Engineer: The target is SecB, a protein-export chaperone from Cupriavidus. Its sequence is: MRPSPLKLNSLRFLHVSVYPRNEPETLDPVENPAPIDTWGANIHCSLTHAEADKLEGGEVRDYMVALGIQVSDGPEKEVPYKIDVECVGYFSIPNGFPDAAERLEIAVVNGASLLYGAIREQIATVTSRCWYGELRLPSLNFREDGPAARAAAEAKRRAAEEKSGATQPSADPE

The starting design is a 66-residue minibinder: GIEAVRFVLRDTPNGRTLFIEIEYENGEVREIRARGRDLSDDDRDEIADAVRRALRLARLFEEYLR

Predicted structure:
């Protein structure tokens, strides 16, 4: 197994907010409560990324990835915490490996996965000492969130719309 | 709603220029050149919030790159 060309240089939390939704007096004490899963909850992810575009001469290309996670009630799932966490990672990839589009894809996809792992563990740690017990985020796959993957999916969707015959002759469909 | 916000810091002979790209859930993409654009009161609240967040992240990134 080889290490990724993506180097994590720095990771910082911009904020970590965990807020109990109910008053403590409405909660029955439970010794060793089971971890709280988030299936059915509303988990909002925001993903921001940037690349430093340098004139030639540098040995590495630098990237920033920021991942925000907010957890709140879903239609059929109440969660005992309101959660809002944002994490920033600074990464580098050697300029000679691979091409620019592949470097960006690696930085965003692998970078988001690294940040999500940090966020997940931070939330679990904080909530493990809170009244309602540990809240665990699900595993997430960021493969489809890379810029190239998103561009390919959009192109495929537009091609499918053009072939479906659902084209409105005189108006945009949306 | 907004699906993603991206920005690119590019070195030019006149300094760094920030480009902000906002992608919506319907696949529509808008590109904003933040350097040389004032955030106006006429911006939709959603776009204005995304631009402010991206500008803050860009400033942090510039500090890191220094």
């Amino acid at each position: 197994m080889r290490p990724s060309p993506l180097k994590l240089n720095s990771l910082r939390f911009l904020h970590v907010s965990v807020y109990p939704r109910n008053e403590p007096e409405t909660l029955d004490p439970v010794e060793n409560p089971a971890p709280i899963d988030t299936w059915g909850a509303n988990i909002h992810c925001s993903l921001t990324h940037a690349e430093a575009d340098k004139l030639e001469g540098g040995e590495v290309r630098d990237y920033m990835v920021a991942l925000g996670i907010q957890v709140s009630d879903g239609p059929e799932k109440e969660v005992p915490y309101k959660i809002d966490v944002e994490c920033v990672g600074y990464f580098s990839i050697p300029n000679g490996f691979p091409d620019a589009a592949e470097r960006l894809e690696i930085a965003v996809v692998n970078g988001a996965s690294l940040l999500y792992g940090a966020i997940r563990e931070q939330i679990a740690t904080v909530t493990s000492r809170c009244w309602y017990g540990e809240l665990r985020l699900p595993s997430l796959n960021f493969r489809e969130d890379g810029p190239a993957a998103r561009a390919a999916a959009e192109a495929k969707r537009r091609a499918a719309e053009e072939k479906s015959g659902a084209t409105q002759p005189s108006a945009d469909p949306e | 709603g907004i699906e993603a916000v991206r920005f690119v810091l590019r070195d030019t002979p006149n300094g760094r220029t920030l480009f902000i790209e906002i992608e919506y859930e319907n696949g529509e993409v808008r590109e904003i050149r933040a350097r040389g654009r004032d955030l106006s009161d006429d911006d939709r609240d959603e776009i204005a919030d995304a631009v402010r967040r991206a500008l803050r992240l860009a400033r942090l990134f510039e500090e890191y790159l220094r």

Where is the site?

Analyst: It covers several of SecB's beta strands and a neighbouring helical stretch. All structures and outcomes here are computed predictions about the interface, not measurements.

Engineer: Does changing the binder's glutamate 23 to methionine, glycine 27 to glutamate, leucine 57 to methionine and tyrosine 64 to glutamine improve affinity?

Analyst: No, predicted affinity is poorer, so the start remains the incumbent. The mutations span the second strand, a loop and the helix, but neither design is placed reliably enough for contacts to explain the result.

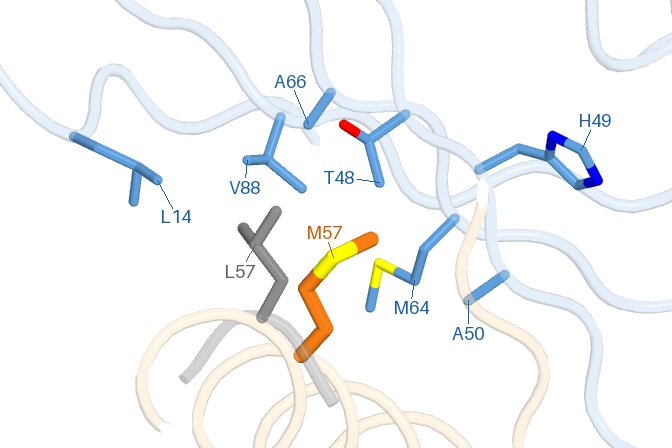
Leucine 57 to methionine, old side chain gray and new orange, with target residues including Thr48, Met64 and Ala66 in blue. In every panel, a dashed line is a polar contact in that particular model; the text follows the consensus of the predictions, so the two can differ.

Engineer: Should phenylalanine 61 to valine with tyrosine 64 to proline be avoided?

Analyst: Yes, predicted binding drops. The binder's helix loses two aromatic rings and gains a potential helix breaker, though with both placements uncertain, the cause is too.

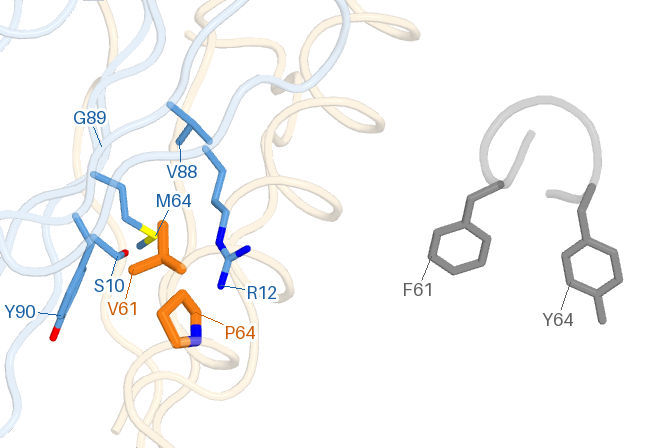
Phenylalanine 61 to valine and tyrosine 64 to proline near target Met64, Val88 and Tyr90, with the old binder overlaid on the new pose.

Engineer: What's the verdict on arginine 10 to glutamine with leucine 65 to arginine?

Analyst: Unfavourable, with weaker predicted binding. These first-strand and helix mutations still give no dependable complex to interpret.

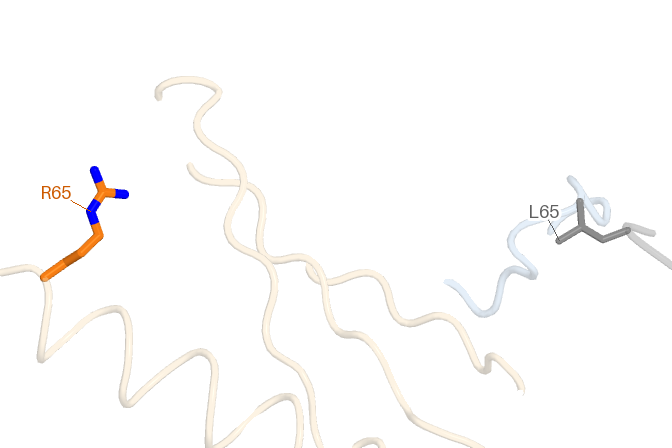
Leucine 65 to arginine, with the old binder overlaid on the new pose and no target residue nearby.

Engineer: Characterise the effect of glutamates 3, 28 and 31 to arginine, plus glycine 36 to asparagine.

Analyst: Favourable: predicted binding improves greatly, making this variant the incumbent. A defined pose emerges, in which first-strand Arg3 forms a salt bridge with target Asp145, hydrogen-bonds to the backbone of target Glu144 and rests against target Arg150. A positive side chain plausibly suits that acidic pair better than glutamate does. The other mutations, on the third strand, make no lasting contact but may share the credit.

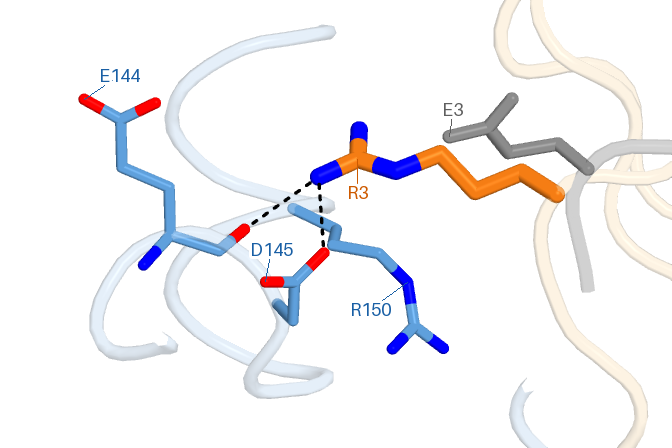
Glutamate 3 to arginine beside target Glu144, Asp145 and Arg150.

Engineer: How would you classify valine 5 to lysine, aspartate 11 to asparagine, glutamate 23 to glutamine and tyrosine 64 to aspartate together?

Analyst: Strongly affinity-reducing in the prediction, with no reliable placement left. In the incumbent, Val5 pairs backbones with target Leu47 and His49, and Asp11 with target Asp53. Binder Glu23 bridges to target Arg150, while binder Tyr64 hydrogen-bonds to target Asn9 and lies against target Tyr90. Putting charges at two packing positions may be costly, but no mutation is isolated.

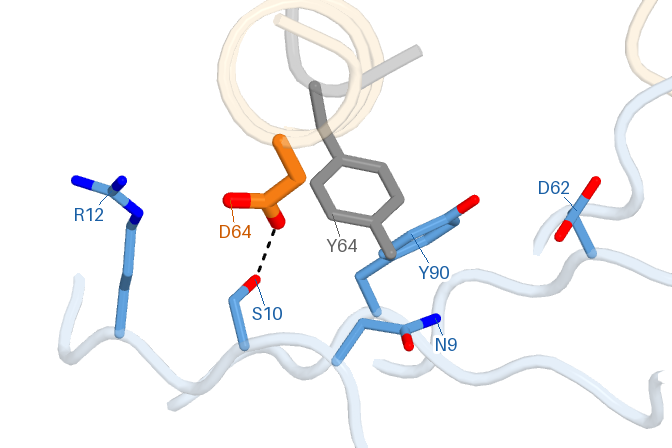
Tyrosine 64 to aspartate near target Asn9, Asp62 and Tyr90.

Engineer: Does aspartate 11 to arginine with tyrosine 64 to isoleucine give better affinity than the incumbent's?

Analyst: No, predicted affinity is far poorer, and the pose becomes uncertain. Binder Asp11 sits against target Lys54 and Leu55, where arginine could meet repulsion from the lysine. Isoleucine also cannot reproduce the tyrosine's hydrogen bond. Either could matter.

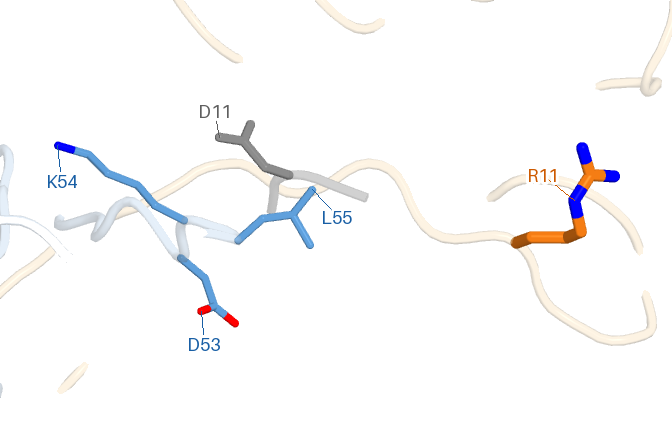
Aspartate 11 to arginine near target Asp53, Lys54 and Leu55, with the variant overlaid on the earlier pose.

Engineer: Should arginine 10 to glutamate with leucine 65 to phenylalanine be avoided?

Analyst: Yes, modelled binding drops sharply, without a trustworthy pose. The charge reversal puts an acid where the binder has a salt bridge to target Asp53. Phenylalanine may also crowd the spot where leucine meets target Ala52 and Asp62.

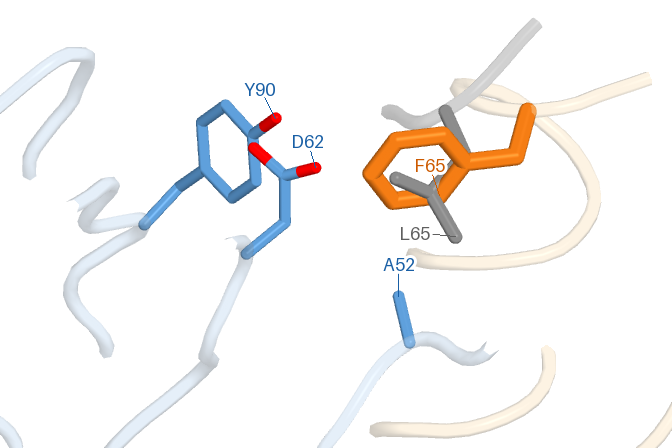
Leucine 65 to phenylalanine near target Ala52, Asp62 and Tyr90.

Engineer: What's the verdict on arginine 3 to valine with arginine 53 to histidine?

Analyst: Unfavourable, with weaker computed binding. Val3 loses the arginine's polar contacts and only grazes target Arg150. On the binder's helix, Arg53 hydrogen-bonds to target Thr48 and bridges to target Glu86, whereas histidine manages just a hydrogen bond to that glutamate. Lost reach and charge are likely explanations.

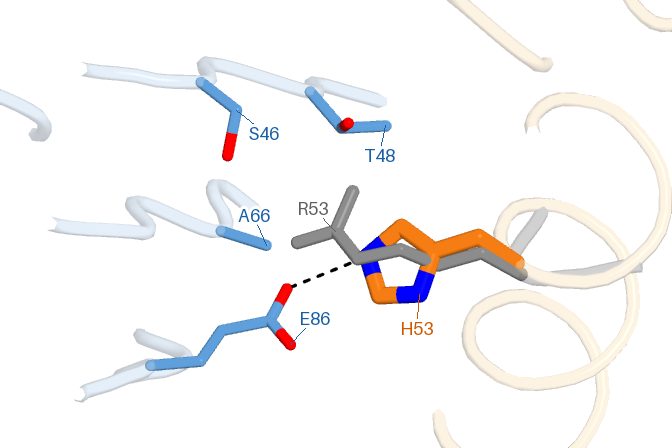
Arginine 53 to histidine near target Thr48 and Glu86.

Engineer: Characterise the effect of serine 40 to asparagine with alanine 48 to arginine.

Analyst: Favourable: predicted binding improves, and both mutations join the incumbent. Neither the loop position, 40, nor the helix position, 48, steadily touches SecB before or after, so contacts don't explain the gain.

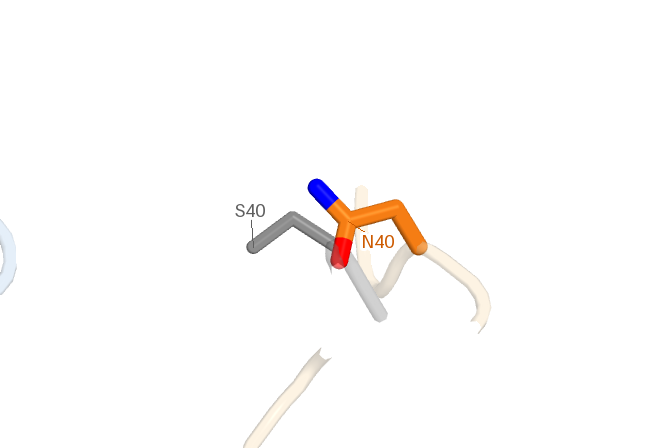
Serine 40 to asparagine, with no target residue nearby.

Engineer: Classify the variant with glutamate 23 to arginine and leucine 57 to proline.

Analyst: Strongly affinity-reducing, as modelled, with no settled placement. Arginine replaces the acidic partner of target Arg150 with a like charge. Binder Leu57 nestles against target Thr48, Met64 and Ala66, and proline probably disrupts both that packing and the helix.

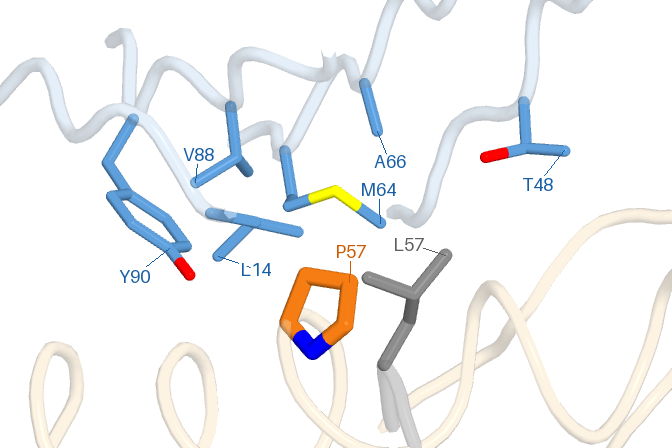
Leucine 57 to proline near target Thr48, Met64 and Ala66.

Engineer: Does phenylalanine 7 to glutamate with phenylalanine 61 to tyrosine improve on the incumbent's affinity?

Analyst: No, expected affinity is much poorer, and the pose is unresolved. Binder Phe7 covers target Thr48, Ala50 and Met64, while binder Phe61 fits among target residues including Ala50, Met64 and Tyr90. A charge or an added hydroxyl may be hard to bury in this largely nonpolar patch.

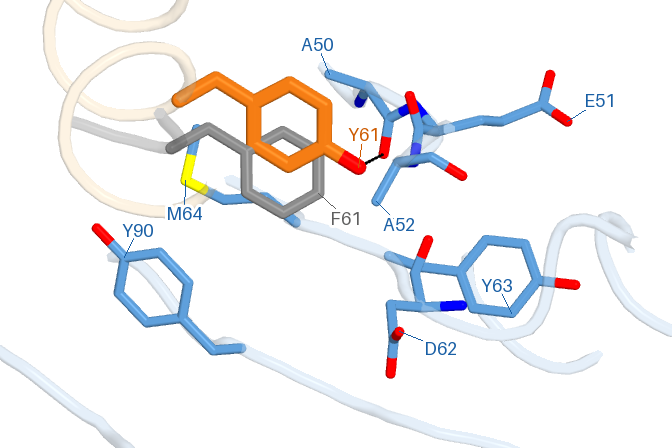
Phenylalanine 61 to tyrosine near target Ala50, Ala52, Met64 and Tyr90.

Engineer: Should arginine 3 to threonine with arginine 28 to glutamate be avoided?

Analyst: Yes, predicted binding drops. Thr3 gives up the contacts with target Glu144, Asp145 and Arg150, while position 28 loses only a glancing touch on target Ser170. Binder Val5 and Arg6 also lose bonds to target Leu47 and Glu51 respectively, suggesting a loosened first strand.

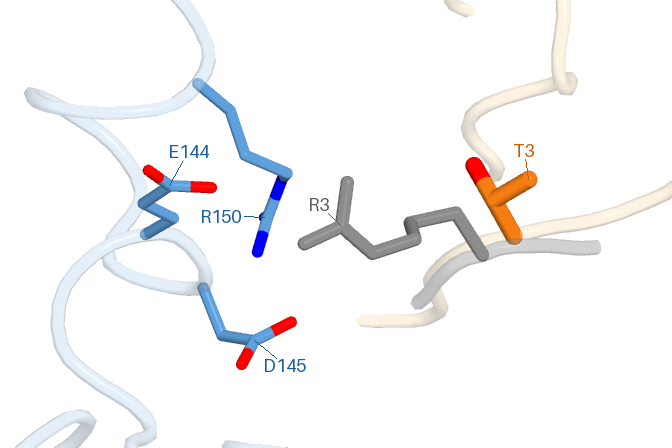
Arginine 3 to threonine beside target Glu144, Asp145 and Arg150.

Engineer: What's the verdict on arginines 10 and 28 to glutamine?

Analyst: Neutral. Predicted binding is about unchanged, and the incumbent stays. Gln10 trades the salt bridge with target Asp53 for a hydrogen bond, which may compensate, and position 28 has little contact to lose.

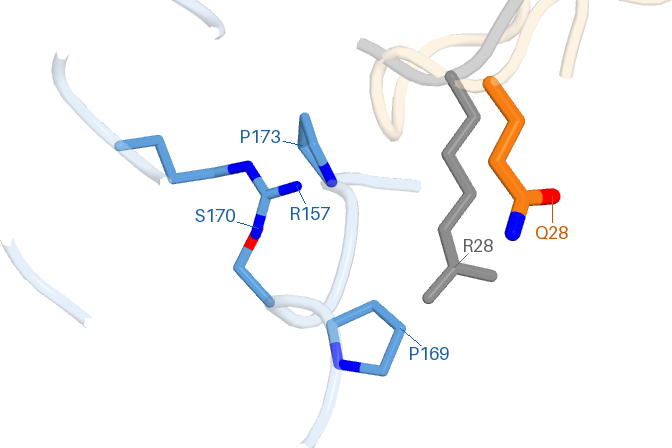
Arginine 28 to glutamine near target Arg157, Pro169 and Ser170.

Engineer: Characterise the effect of glutamate 23 to alanine with aspartate 41 to serine.

Analyst: Favourable: modelled binding improves, giving a new incumbent. Ala23 drops the bridge to target Arg150, and loop position 41 has no stable contact either way. The pose shifts, however: binder Arg3 leaves target Glu144 and Asp145 for Asp53, and binder Gly1 pairs backbones with target Leu55. This realigned strand may account for the gain.

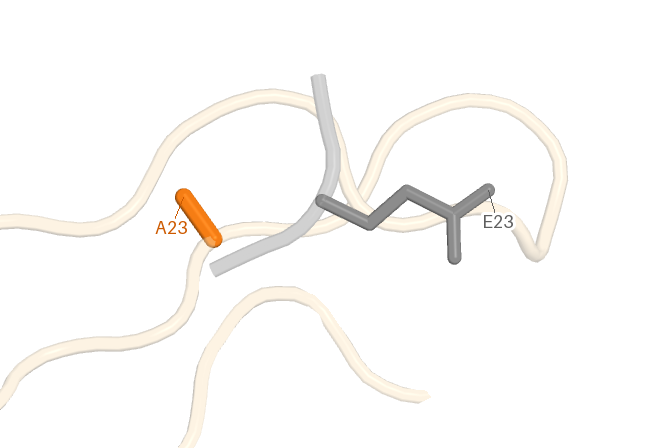
Glutamate 23 to alanine, with the old binder overlaid on the new pose and no target residue nearby.

Engineer: Classify the variant with valine 29 to isoleucine and leucine 39 to phenylalanine.

Analyst: Affinity-reducing, by prediction. These third-strand and loop positions make no persistent contact before or after, so the effect seems indirect. The first strand slips, moving the backbone pairing of binder Gly1 from target Leu55 to Asp53, and that of binder Arg3 from target Asp53 to Glu51.

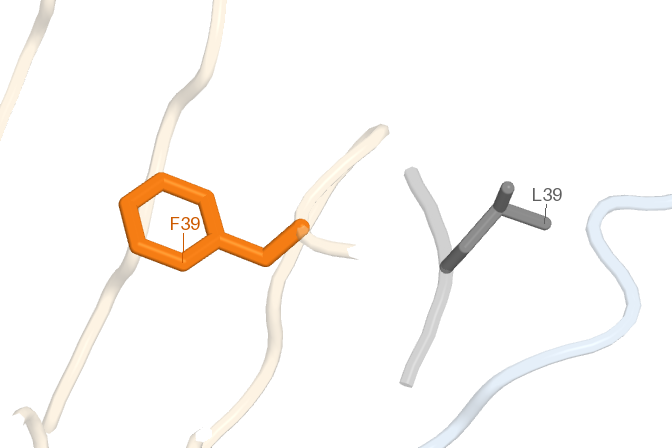
Leucine 39 to phenylalanine, with the old binder overlaid on the new pose and no target residue nearby.

Engineer: Do glycine 1 to alanine, arginine 6 to isoleucine, valine 8 to threonine and aspartate 11 to asparagine together improve affinity?

Analyst: No, computed affinity is poorer. The pose moves, and positions 1, 6 and 8 lose backbone bonds to target Leu55, Glu51 and His49. Ile6 cannot keep the salt bridge to target Asp53, and Asn11 merely brushes target His44, where aspartate packs. New contacts, including a hydrogen bond from Thr8 to target Thr48, apparently don't compensate.

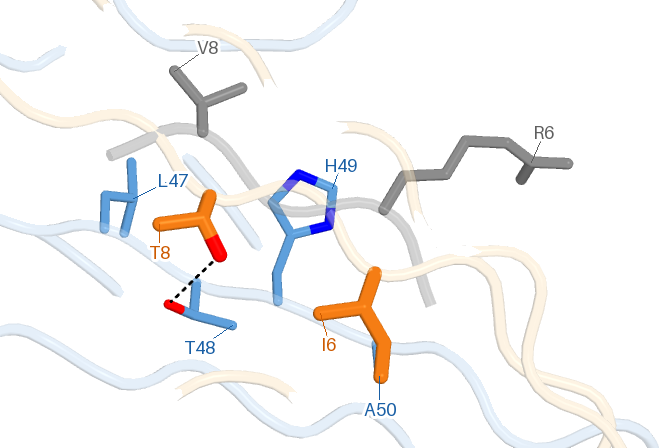
Arginine 6 to isoleucine and valine 8 to threonine near target Leu47 through Ala50, with the old binder overlaid on the new pose.

Engineer: Should the combination of glycine 1 to proline, arginine 3 to asparagine, leucine 60 to phenylalanine and tyrosine 64 to proline be avoided?

Analyst: Not necessarily; it's predicted to be neutral, and the incumbent stays. In a different pose, positions 1 and 3 disengage, and Pro64 loses the tyrosine's contacts with target Asn9 and Tyr90. Where leucine only skims the surface, Phe60 presses against target Leu14, Met64 and Val88, perhaps offsetting those losses.

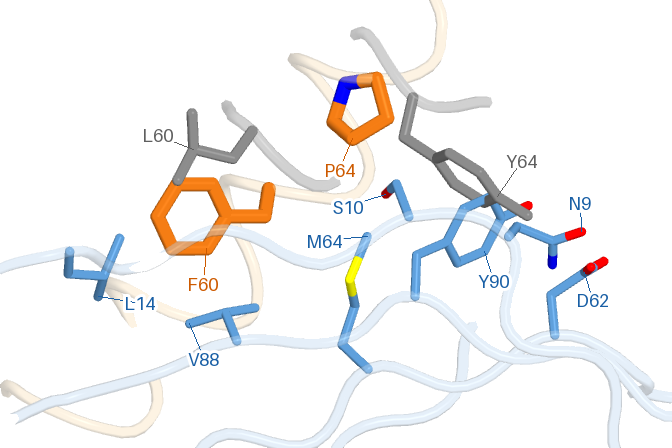
Leucine 60 to phenylalanine and tyrosine 64 to proline near target Asn9, Leu14, Met64, Val88 and Tyr90.

Engineer: Which design comes out best overall?

Analyst: The one combining glutamates 3, 28 and 31 to arginine, glycine 36 and serine 40 to asparagine, alanine 48 to arginine, glutamate 23 to alanine and aspartate 41 to serine. Its interface is confidently modelled, with predicted binding far better than the start's: GIRAVRFVLRDTPNGRTLFIEIAYENGRVRRIRARNRDLNSDDRDEIRDAVRRALRLARLFEEYLR

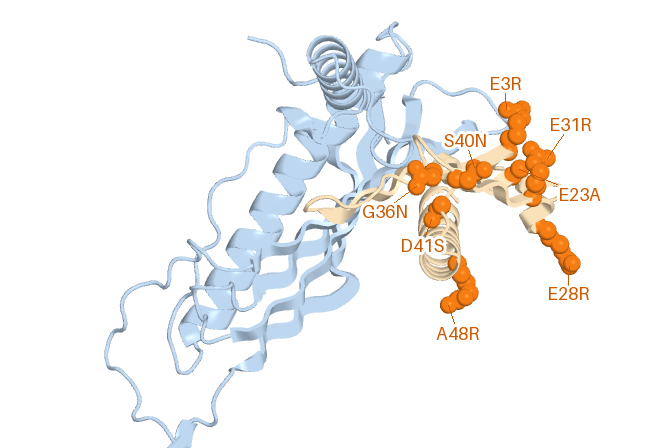
The whole final complex, target pale blue and binder pale orange, with side chains that differ from the start as orange spheres.

Engineer: What does this target want from a binder?

Analyst: The predictions favour a first strand that pairs its backbone along target Cys45 to Leu55, with positive side chains for nearby acids: binder Arg3 and Arg6 for target Asp53, and binder Arg10 for target Asp145.

On the binder's helix, they favour long, positive Arg53 for target Glu86, and nonpolar Leu57, Phe61 and Leu65 across the surface around target Met64. Binder Tyr64 adds a ring and a hydrogen bond, though a differently posed variant does about as well without it or Arg3.

They argue against acids at binder positions 7 and 10, proline at 57, added polarity at 61 and disrupted strand pairing, while two of the gains accompany fewer acidic residues. Since the mutations come in groups, each of these preferences is an inference.